The starting design is a 63-residue minibinder that lays two helices against the UPF0149 protein VCM66_2399 from Vibrio cholerae serotype O1.

Target sequence: MSKNRLPAYPALANELRSASLGINPAELQGLLTGMLSGGLSLNDKSWQALVFDYTNDGMGWPIGALASAEQILLAMSAQLVDTDFELSLLLPEGEGEEALFELADAVAEWINHFISGLGLSGANLKHASVEAKEALEDLEEMSKLGIDEEDDLAEQAELLEQVIEHIKACVLVLHAEFGVKPEQDTKPTVH

Starting design: SKLIEMLLFQLGRFYNDLKAKLKEVEAMDDNSIVKQWMVLYNKFLLTRFQESYDSVEEVKRKK

Predicted structure:
């Protein structure tokens, strides 16, 4: 059982804003999850420098905010390899029409930051499996969606739930392709 | 409508491709823990894609 839980979205949003870091919780989780899915090892502290460059012009983060980022990293690392395959995304909470627009925007930014993190970890899609290429293609297409206020909003909310679930599936596919797997065997030596 | 069609296409394509992938993984001459994980992973995703596809089709039918 993983002991690491994600921070609550509103509290983390306030912490990041108060520190003037220029990134919200959805963007931060997307970035870190992308790095993990691209092959980042938890023994590799280079993720901190990448986060600093991405958000704060290379300057470090306040200790509390950095601890929150590490908490997210550890939680996502555990979720990505757990055999229940349940991923939890940090997304704005709320109900109603305005919350739906905010959620859709956050979903798109989550994907954009995930793709950035994947690239920062050096994932190379040139020889990747068909499934990995499809996962990235689908993520890119989903990142462009928006809410049409002239269409049925309840229908769009239901579909956005399915978009979020498909994002989780695409993330798992990319992590299976490039990420660090649990208890990996050493490849046999050539005979 | 465009969102529905996008999702049905994406989910259907993935289901078919991962169904083939699961057969490949199950046929591997390998008893490693990594193979066991890959089997569980592919089975989970196939179920997830089917459930998502059915949910999106239900939204389409309600109009």
């Amino acid at each position: 059982m993983s002991k690491n839980r994600l921070p609550a979205y509103p509290a983390l949003a306030n912490e990041l804003r108060s520190a003037s870091l220029g990134i919200n919780p959805a963007e931060l989780q997307g970035l870190l999850t992308g790095m993990l899915s691209g092959g980042l090892s938890l023994n590799d502290k280079s993720w901190q420098a990448l986060v600093f460059d991405y958000t704060n012009d290379g300057m470090g983060w306040p200790i509390g905010a950095l601890a929150s980022a590490e908490q997210i990293l550890l939680a996502m690392s555990a979720q990505l390899v757990d055999t229940d395959f349940e991923l939890s995304l940090l997304l704005p909470e709320g109900e109603g029409e305005e919350a739906l627009f905010e959620l859709a925007d956050a979903v798109a930014e989550w994907i954009n930051h995930f793709i950035s993190g994947l690239g920062l970890s050096g994932a190379n899609l040139k020889h990747a499996s068909v499934e990995a290429k499809e996962a990235l293609e689908d993520l890119e297409e989903m990142s462009k969606l928006g809410i049409d206020e002239e269409d049925d909003l309840a229908e769009q909310a239901e579909l956005l739930e399915q978009v979020i679930e498909h994002i989780k599936a695409c993330v798992l596919v990319l992590h299976a392709e490039f990420g660090v797997k649990p208890e990996q065997d050493t490849k046999p030596t050539v005979h | 409508s465009k969102l529905i069609e996008m999702l049905l296409f994406q989910l259907g394509r993935f289901y078919n491709d991962l169904k083939a992938k699961l057969k490949e993984v199950e046929a591997m001459d390998d008893n490693s823990i990594v193979k066991q994980w890959m089997v569980l992973y592919n089975k989970f995703l196939l179920t997830r894609f089917q459930e998502s596809y059915d949910s999106v089709e239900e939204v389409k039918r309600k109009k």

The binder's first helix follows an acidic stretch of the target, from Glu131 to Glu141, and also meets target Leu159 and His166. Its second helix covers a nonpolar patch around target Phe85 and Leu172, then continues toward Glu155. Below, residues numbered up to 63 are the binder's, and higher numbers are the target's.

All structures and outcomes here come from computation, not measurement. Each step mutates the current lead, the best design so far, which is initially the starting design.

## Step 1: Ser1 and Phe14

What do S1Y, at the binder's N-terminus, and F14N, in its first helix, do together?

Result: Predicted binding is weaker, so neither is kept. Phe14 spans a broad target surface including Ala135, His166 and Val173. Asn14 trades that coverage for hydrogen bonds to Asp138 and His166. Position 1 only grazes the target either way, making the lost packing the likelier cause.

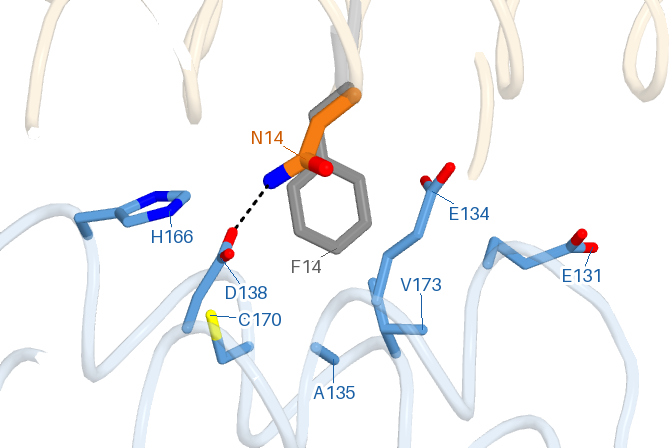
F14N, with the old side chain gray, the new one orange and target residues, including Asp138, His166 and Val173, blue. Here and below, any dashes link polar atoms that lie close in one sampled model; the description keeps to bonds found in a majority of the models.

## Step 2: Ile33, Trp37 and Leu40

How does the second helix respond to I33D, W37F and L40Y?

Result: Computed binding is about unchanged, and the current lead stays. Phe37 loses tryptophan's hydrogen bond to the target's Val81 backbone, and Asp33 sits near the like-charged Asp185. Tyr40 adds a hydrogen bond to the Thr83 backbone, which may compensate.

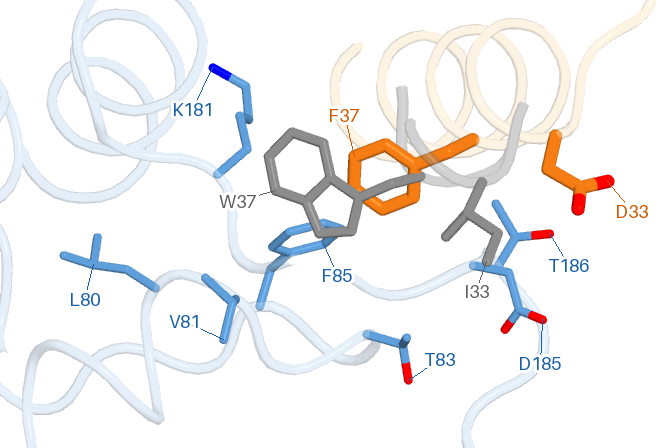
W37F and I33D, with target Val81, Phe85 and Asp185.

## Step 3: Ser32 and Phe44

What follows from S32V in the loop and F44Y in the second helix?

Result: The variant scores level with the current lead and is set aside. Tyr44 retains the ring's contacts with target Phe85 and Leu172 and adds a hydrogen bond to the Phe85 backbone. Neither residue at position 32 steadily engages the target.

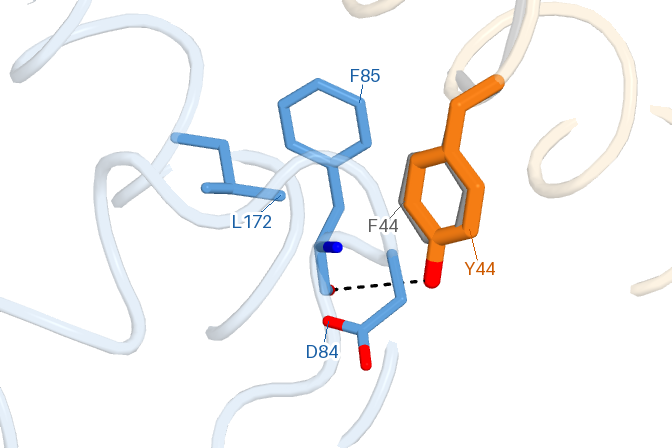
F44Y beside target Asp84, Phe85 and Leu172.

## Step 4: Arg48

Does R48K, an exchange of positive side chains in the second helix, matter?

Result: Predicted binding hardly moves, and Arg48 stays. Both residues form a salt bridge with target Glu165, suggesting that either source of positive charge serves here.

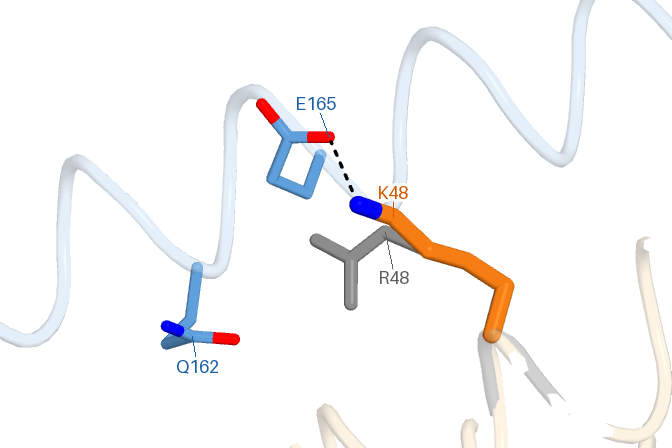
R48K with target Gln162 and Glu165.

## Step 5: Leu45

What happens when L45F puts a ring midway along the second helix?

Result: Computed binding goes down sharply, so Leu45 remains. Phe45 keeps leucine's contact with target Ala169 and adds Leu172, but binder Trp37 loses its Val81 hydrogen bond and its contacts with Phe85 and Pro182. The extra bulk probably disturbs how the helix sits.

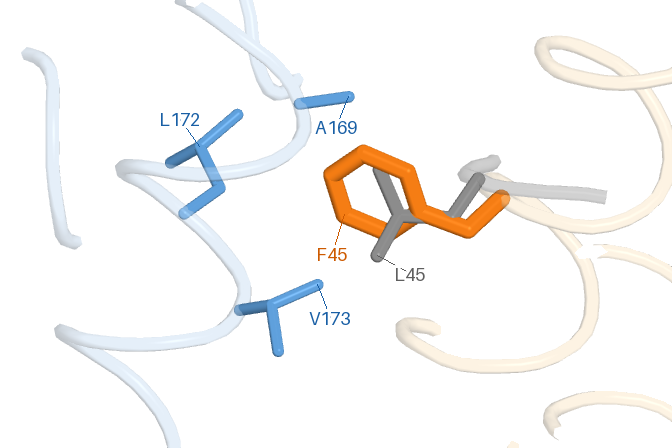
L45F against target Ala169, Leu172 and Val173.

## Step 6: Phe44 and Phe49

How do F44M and F49H, both in the second helix, fare?

Result: The pair is computed to be roughly neutral and is not adopted. Met44 still meets target Phe85 but gives up Leu172. His49 loses Ala169 while adding a hydrogen bond to His166. Neither phenylalanine appears indispensable.

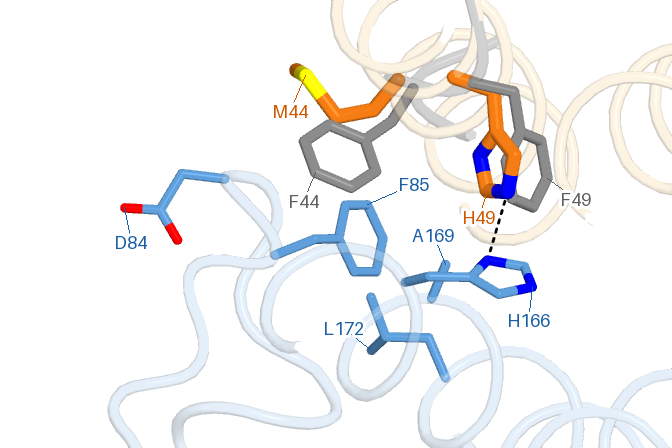
F49H and F44M, with target Phe85, His166, Ala169 and Leu172.

## Step 7: Gln10

Is Q10R, which adds positive charge to the first helix, expected to help or hurt?

Result: It is expected to hurt, and Gln10 stays. Arginine forms a salt bridge with target Asp138 but sacrifices glutamine's hydrogen bond to Glu141 and contact with His166. Binder Met6 and Phe14 also lose contacts, so fit may outweigh charge here.

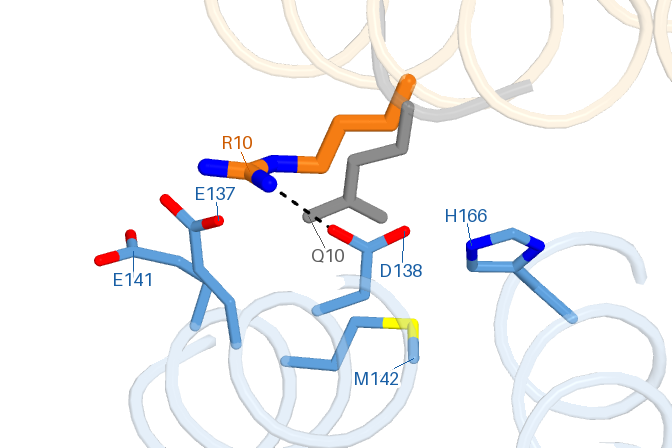
Q10R among target Asp138, Glu141 and His166.

## Step 8: Val59

What does V59I do near the end of the second helix?

Result: Predicted binding is much the same, leaving Val59 in place. Both side chains rest against target Glu155, Glu158 and Leu159, and the added carbon finds no new partner.

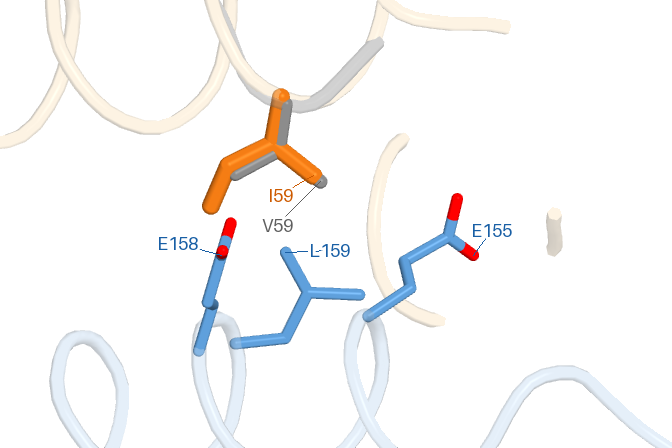
V59I with target Glu155, Glu158 and Leu159.

## Step 9: Phe14

How does F14R, replacing a first-helix ring with a charge, compare?

Result: It scores far below the current lead and is dropped. Arg14 forms salt bridges with target Glu134 and Asp138 but no longer covers Glu131, Ala135 or Val173. As with asparagine, polar bonds seem a poor substitute for nonpolar packing at this site.

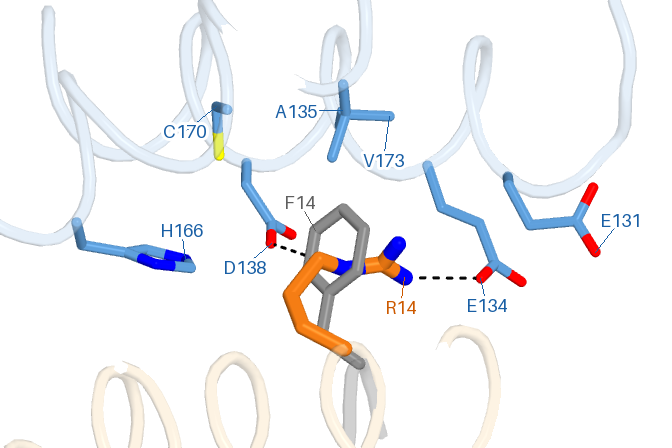
F14R amid target Glu134, Ala135, Asp138 and Val173.

## Step 10: Gln10 and Tyr41

What comes of Q10L and Y41V, one in each helix?

Result: Computed binding holds about steady, and neither is kept. Leu10 lies against target Asp138 and Glu141 without glutamine's hydrogen bond. Val41 keeps Phe85 but loses Leu172, Val173 and Ala176. The mutations may each be neutral or may offset one another.

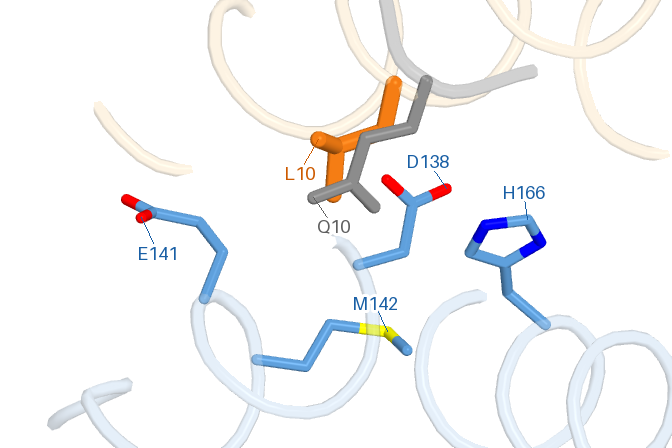
Q10L near target Asp138, Glu141 and His166.

## Step 11: Tyr41

What is the effect of Y41L alone in the second helix?

Result: Predicted binding is much stronger, and this becomes the current lead. Leu41 retains target Phe85 and Leu172 while releasing Val173 and Ala176. Binder Trp37 now reaches His175 and Lys181, and Leu45 reaches Leu172. Leucine may be small enough to let its neighbors settle, yet long enough to touch Leu172, which valine misses.

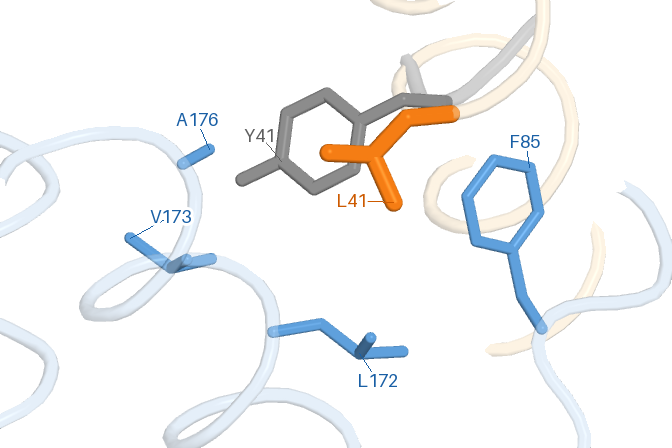
Y41L facing target Phe85, Leu172, Val173 and Ala176.

## Step 12: Leu11, Arg13 and Val59

How do L11T and R13N in the first helix combine with V59K in the second?

Result: The set is computed to be highly unfavorable and is discarded. Thr11 only brushes target His166, and Asn13 loses the salt bridges to Glu134 and Asp138. Lys59 pairs with Glu158 but gives up valine's packing, including Leu159. No single loss can be assigned the blame.

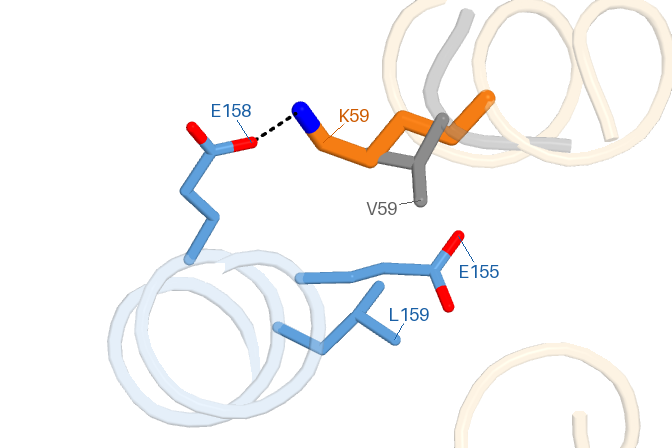
V59K beside target Glu155, Glu158 and Leu159.

## Step 13: Leu11, Phe14 and Phe44

What about L11I and F14L in the first helix, with F44Y in the second?

Result: Computed binding goes up, and all three join the current lead. Ile11 maintains contact with target His166. Leu14 stays nonpolar but covers less, keeping Glu131 and Glu134. Tyr44 again hydrogen-bonds to the Phe85 backbone, and binder Arg13 gains a salt bridge to Glu137. These new bonds may contribute, though F44Y brings no evident gain in step 3.

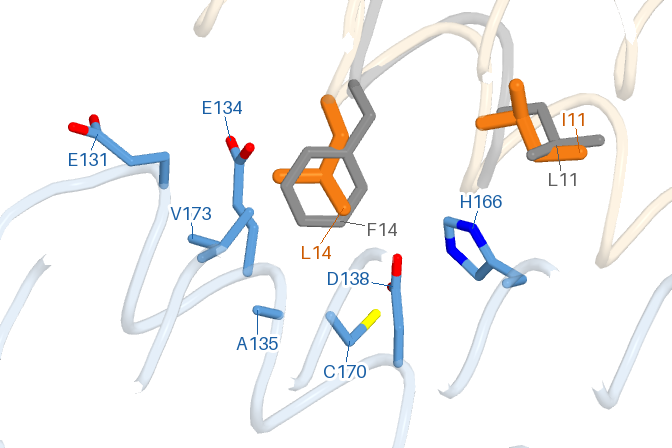
F14L and L11I, with target Glu131, Glu134 and His166.

## Step 14: Met6, Asp17 and Val34

Where do M6Y and D17L in the first helix, plus V34D in the second, leave the design?

Result: Predicted binding is far weaker, so the current lead stands. Tyr6 adds a hydrogen bond to target Glu141, and Leu17 removes a like-charge pairing with Glu134. However, Asp34 loses valine's contact with Lys181, and the Trp37 hydrogen bond to Val81 disappears. Those losses may dominate, but the mutations are not tested separately.

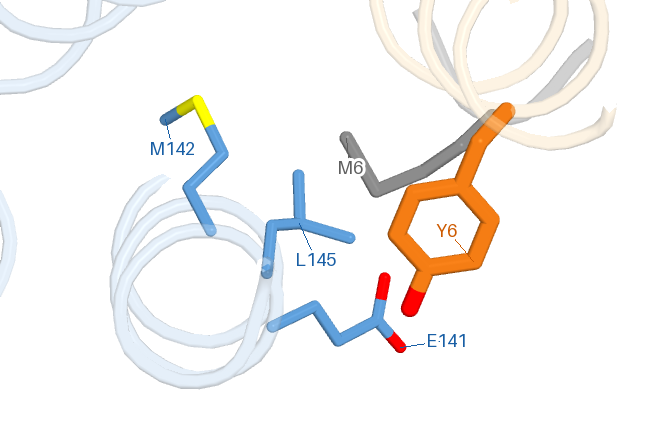
M6Y next to target Glu141, Met142 and Leu145.

## Step 15: Phe49 and Ser55

How do the second-helix mutations F49L and S55I compare?

Result: The pair scores slightly above the current lead and is carried forward. Leu49 largely withdraws from target His166 and Ala169, while Ile55 meets Gln162 as serine does. Binder Leu14 gains His166 and Val173 and loses Glu134, so modest repacking may explain the edge.

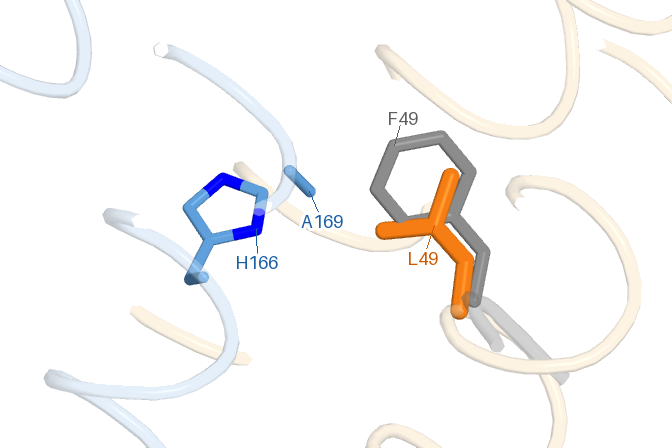
F49L with target His166 and Ala169.

## Step 16: Leu3, Arg13 and Val34

What do L3M and R13N in the first helix do alongside V34I in the second?

Result: They are expected to make little difference and are not retained. Met3 adds target Val163 to its Leu159 contact, and Ile34 keeps Lys181. Asn13 forfeits arginine's salt bridges, which suggests these are dispensable or compensated here.

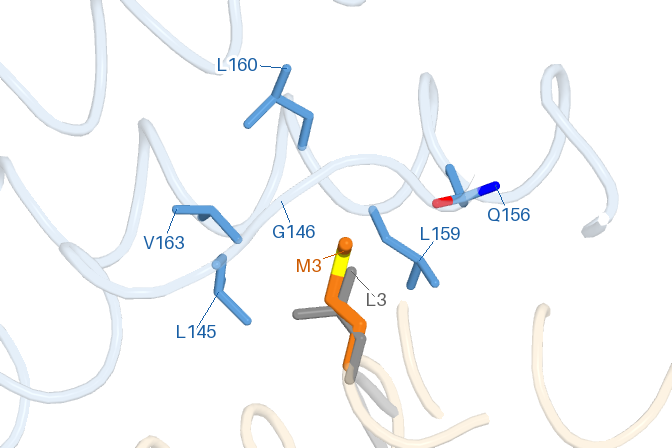
L3M near target Leu159 and Val163.

## Step 17: Ser1, Leu14 and Ile33

What follows from S1N at the N-terminus, L14Y in the first helix and I33R in the second?

Result: Computed binding goes down, and none is kept. Asn1 and Arg33 gain hydrogen bonds to target Glu155 and Thr186, respectively, and Tyr14 bonds to the backbone around Glu134. Meanwhile binder Arg13, Asp17 and Leu18 lose contacts. A polar group at position 14 may again be costly, though it is not isolated here.

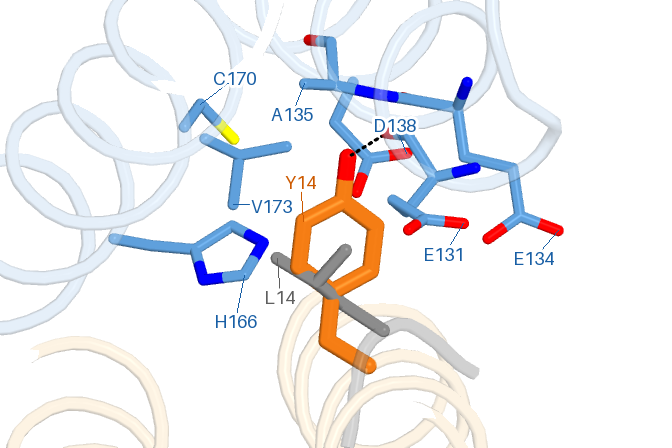
L14Y among target Glu131, Glu134, Ala135 and His166.

## Step 18: Gln10, Ser32 and Trp37

How does the design fare with Q10N and W37L in the helices and S32R in the loop?

Result: It scores below the current lead, which stays. Leu37 retains only target Pro182 from tryptophan's broad footprint and loses the Val81 hydrogen bond. Asn10 still bonds to Glu141 but misses His166, and Arg32 scarcely reaches the target. Losing the large ring is a plausible cause.

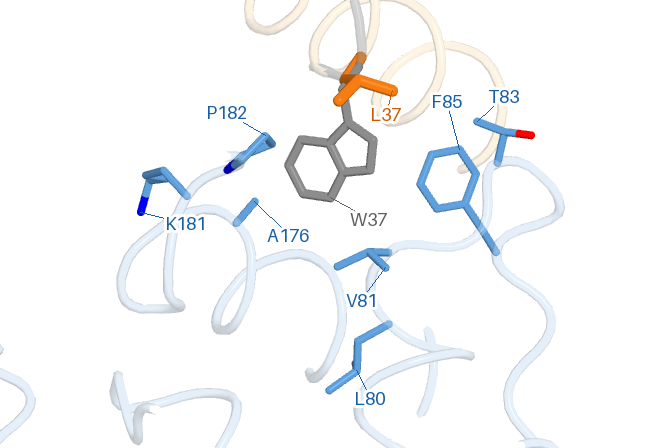
W37L with target Val81, Phe85 and Pro182.

## Step 19: Ser52

What does S52L, a polar-to-nonpolar mutation in the second helix, do?

Result: Predicted binding is essentially unchanged, so Ser52 remains. Leucine replaces a hydrogen bond to target Gln162 with packing against Gln162, Glu165 and His166, apparently an even trade.

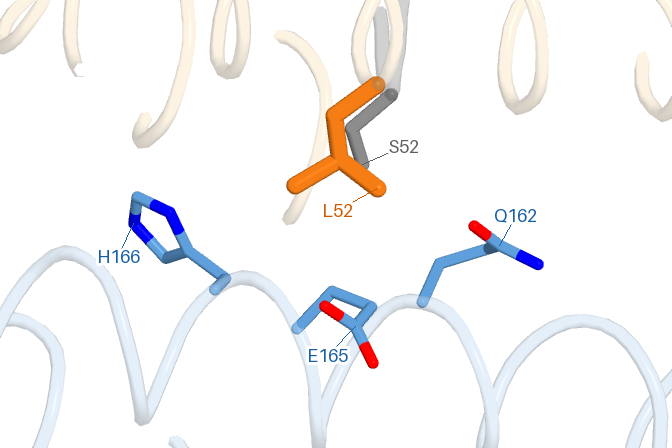
S52L beside target Gln162, Glu165 and His166.

## What the predictions favor

The best design comes from step 15. It carries L11I, F14L, Y41L, F44Y, F49L and S55I, and its predicted binding is far stronger than the starting design's.

Final design: SKLIEMLLFQIGRLYNDLKAKLKEVEAMDDNSIVKQWMVLLNKYLLTRLQESYDIVEEVKRKK

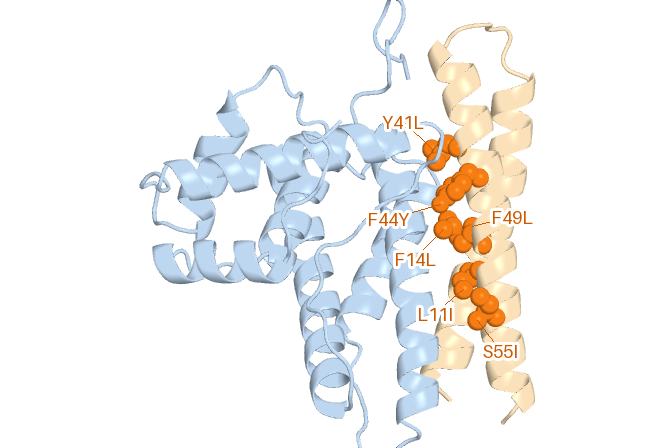
The final complex, with the target pale blue, the binder pale orange and side chains that differ from the start as orange spheres.

Against the target's Phe85 and Leu172 patch, the predictions favor carefully sized nonpolar side chains. Leucine at binder position 41 is the only mutation shown to help on its own, and leucine is also preferred at 45. Trp37 supplies broad packing and a hydrogen bond to the target backbone, while Tyr44 can add another.

Along the acidic stretch, they favor nonpolar leucine or phenylalanine at 14, glutamine over arginine at 10, and probably an aliphatic residue at 11 against target His166. Toward the binder's C-terminus, either arginine or lysine at 48 suits target Glu165, and valine or isoleucine at 59 suits Leu159.

The predictions disfavor phenylalanine at 45, polar or charged residues at 14 and, less certainly, leucine at 37 or aspartate at 34. Despite this target's many acidic residues, a new salt bridge or hydrogen bond is seldom expected to help when it costs existing packing.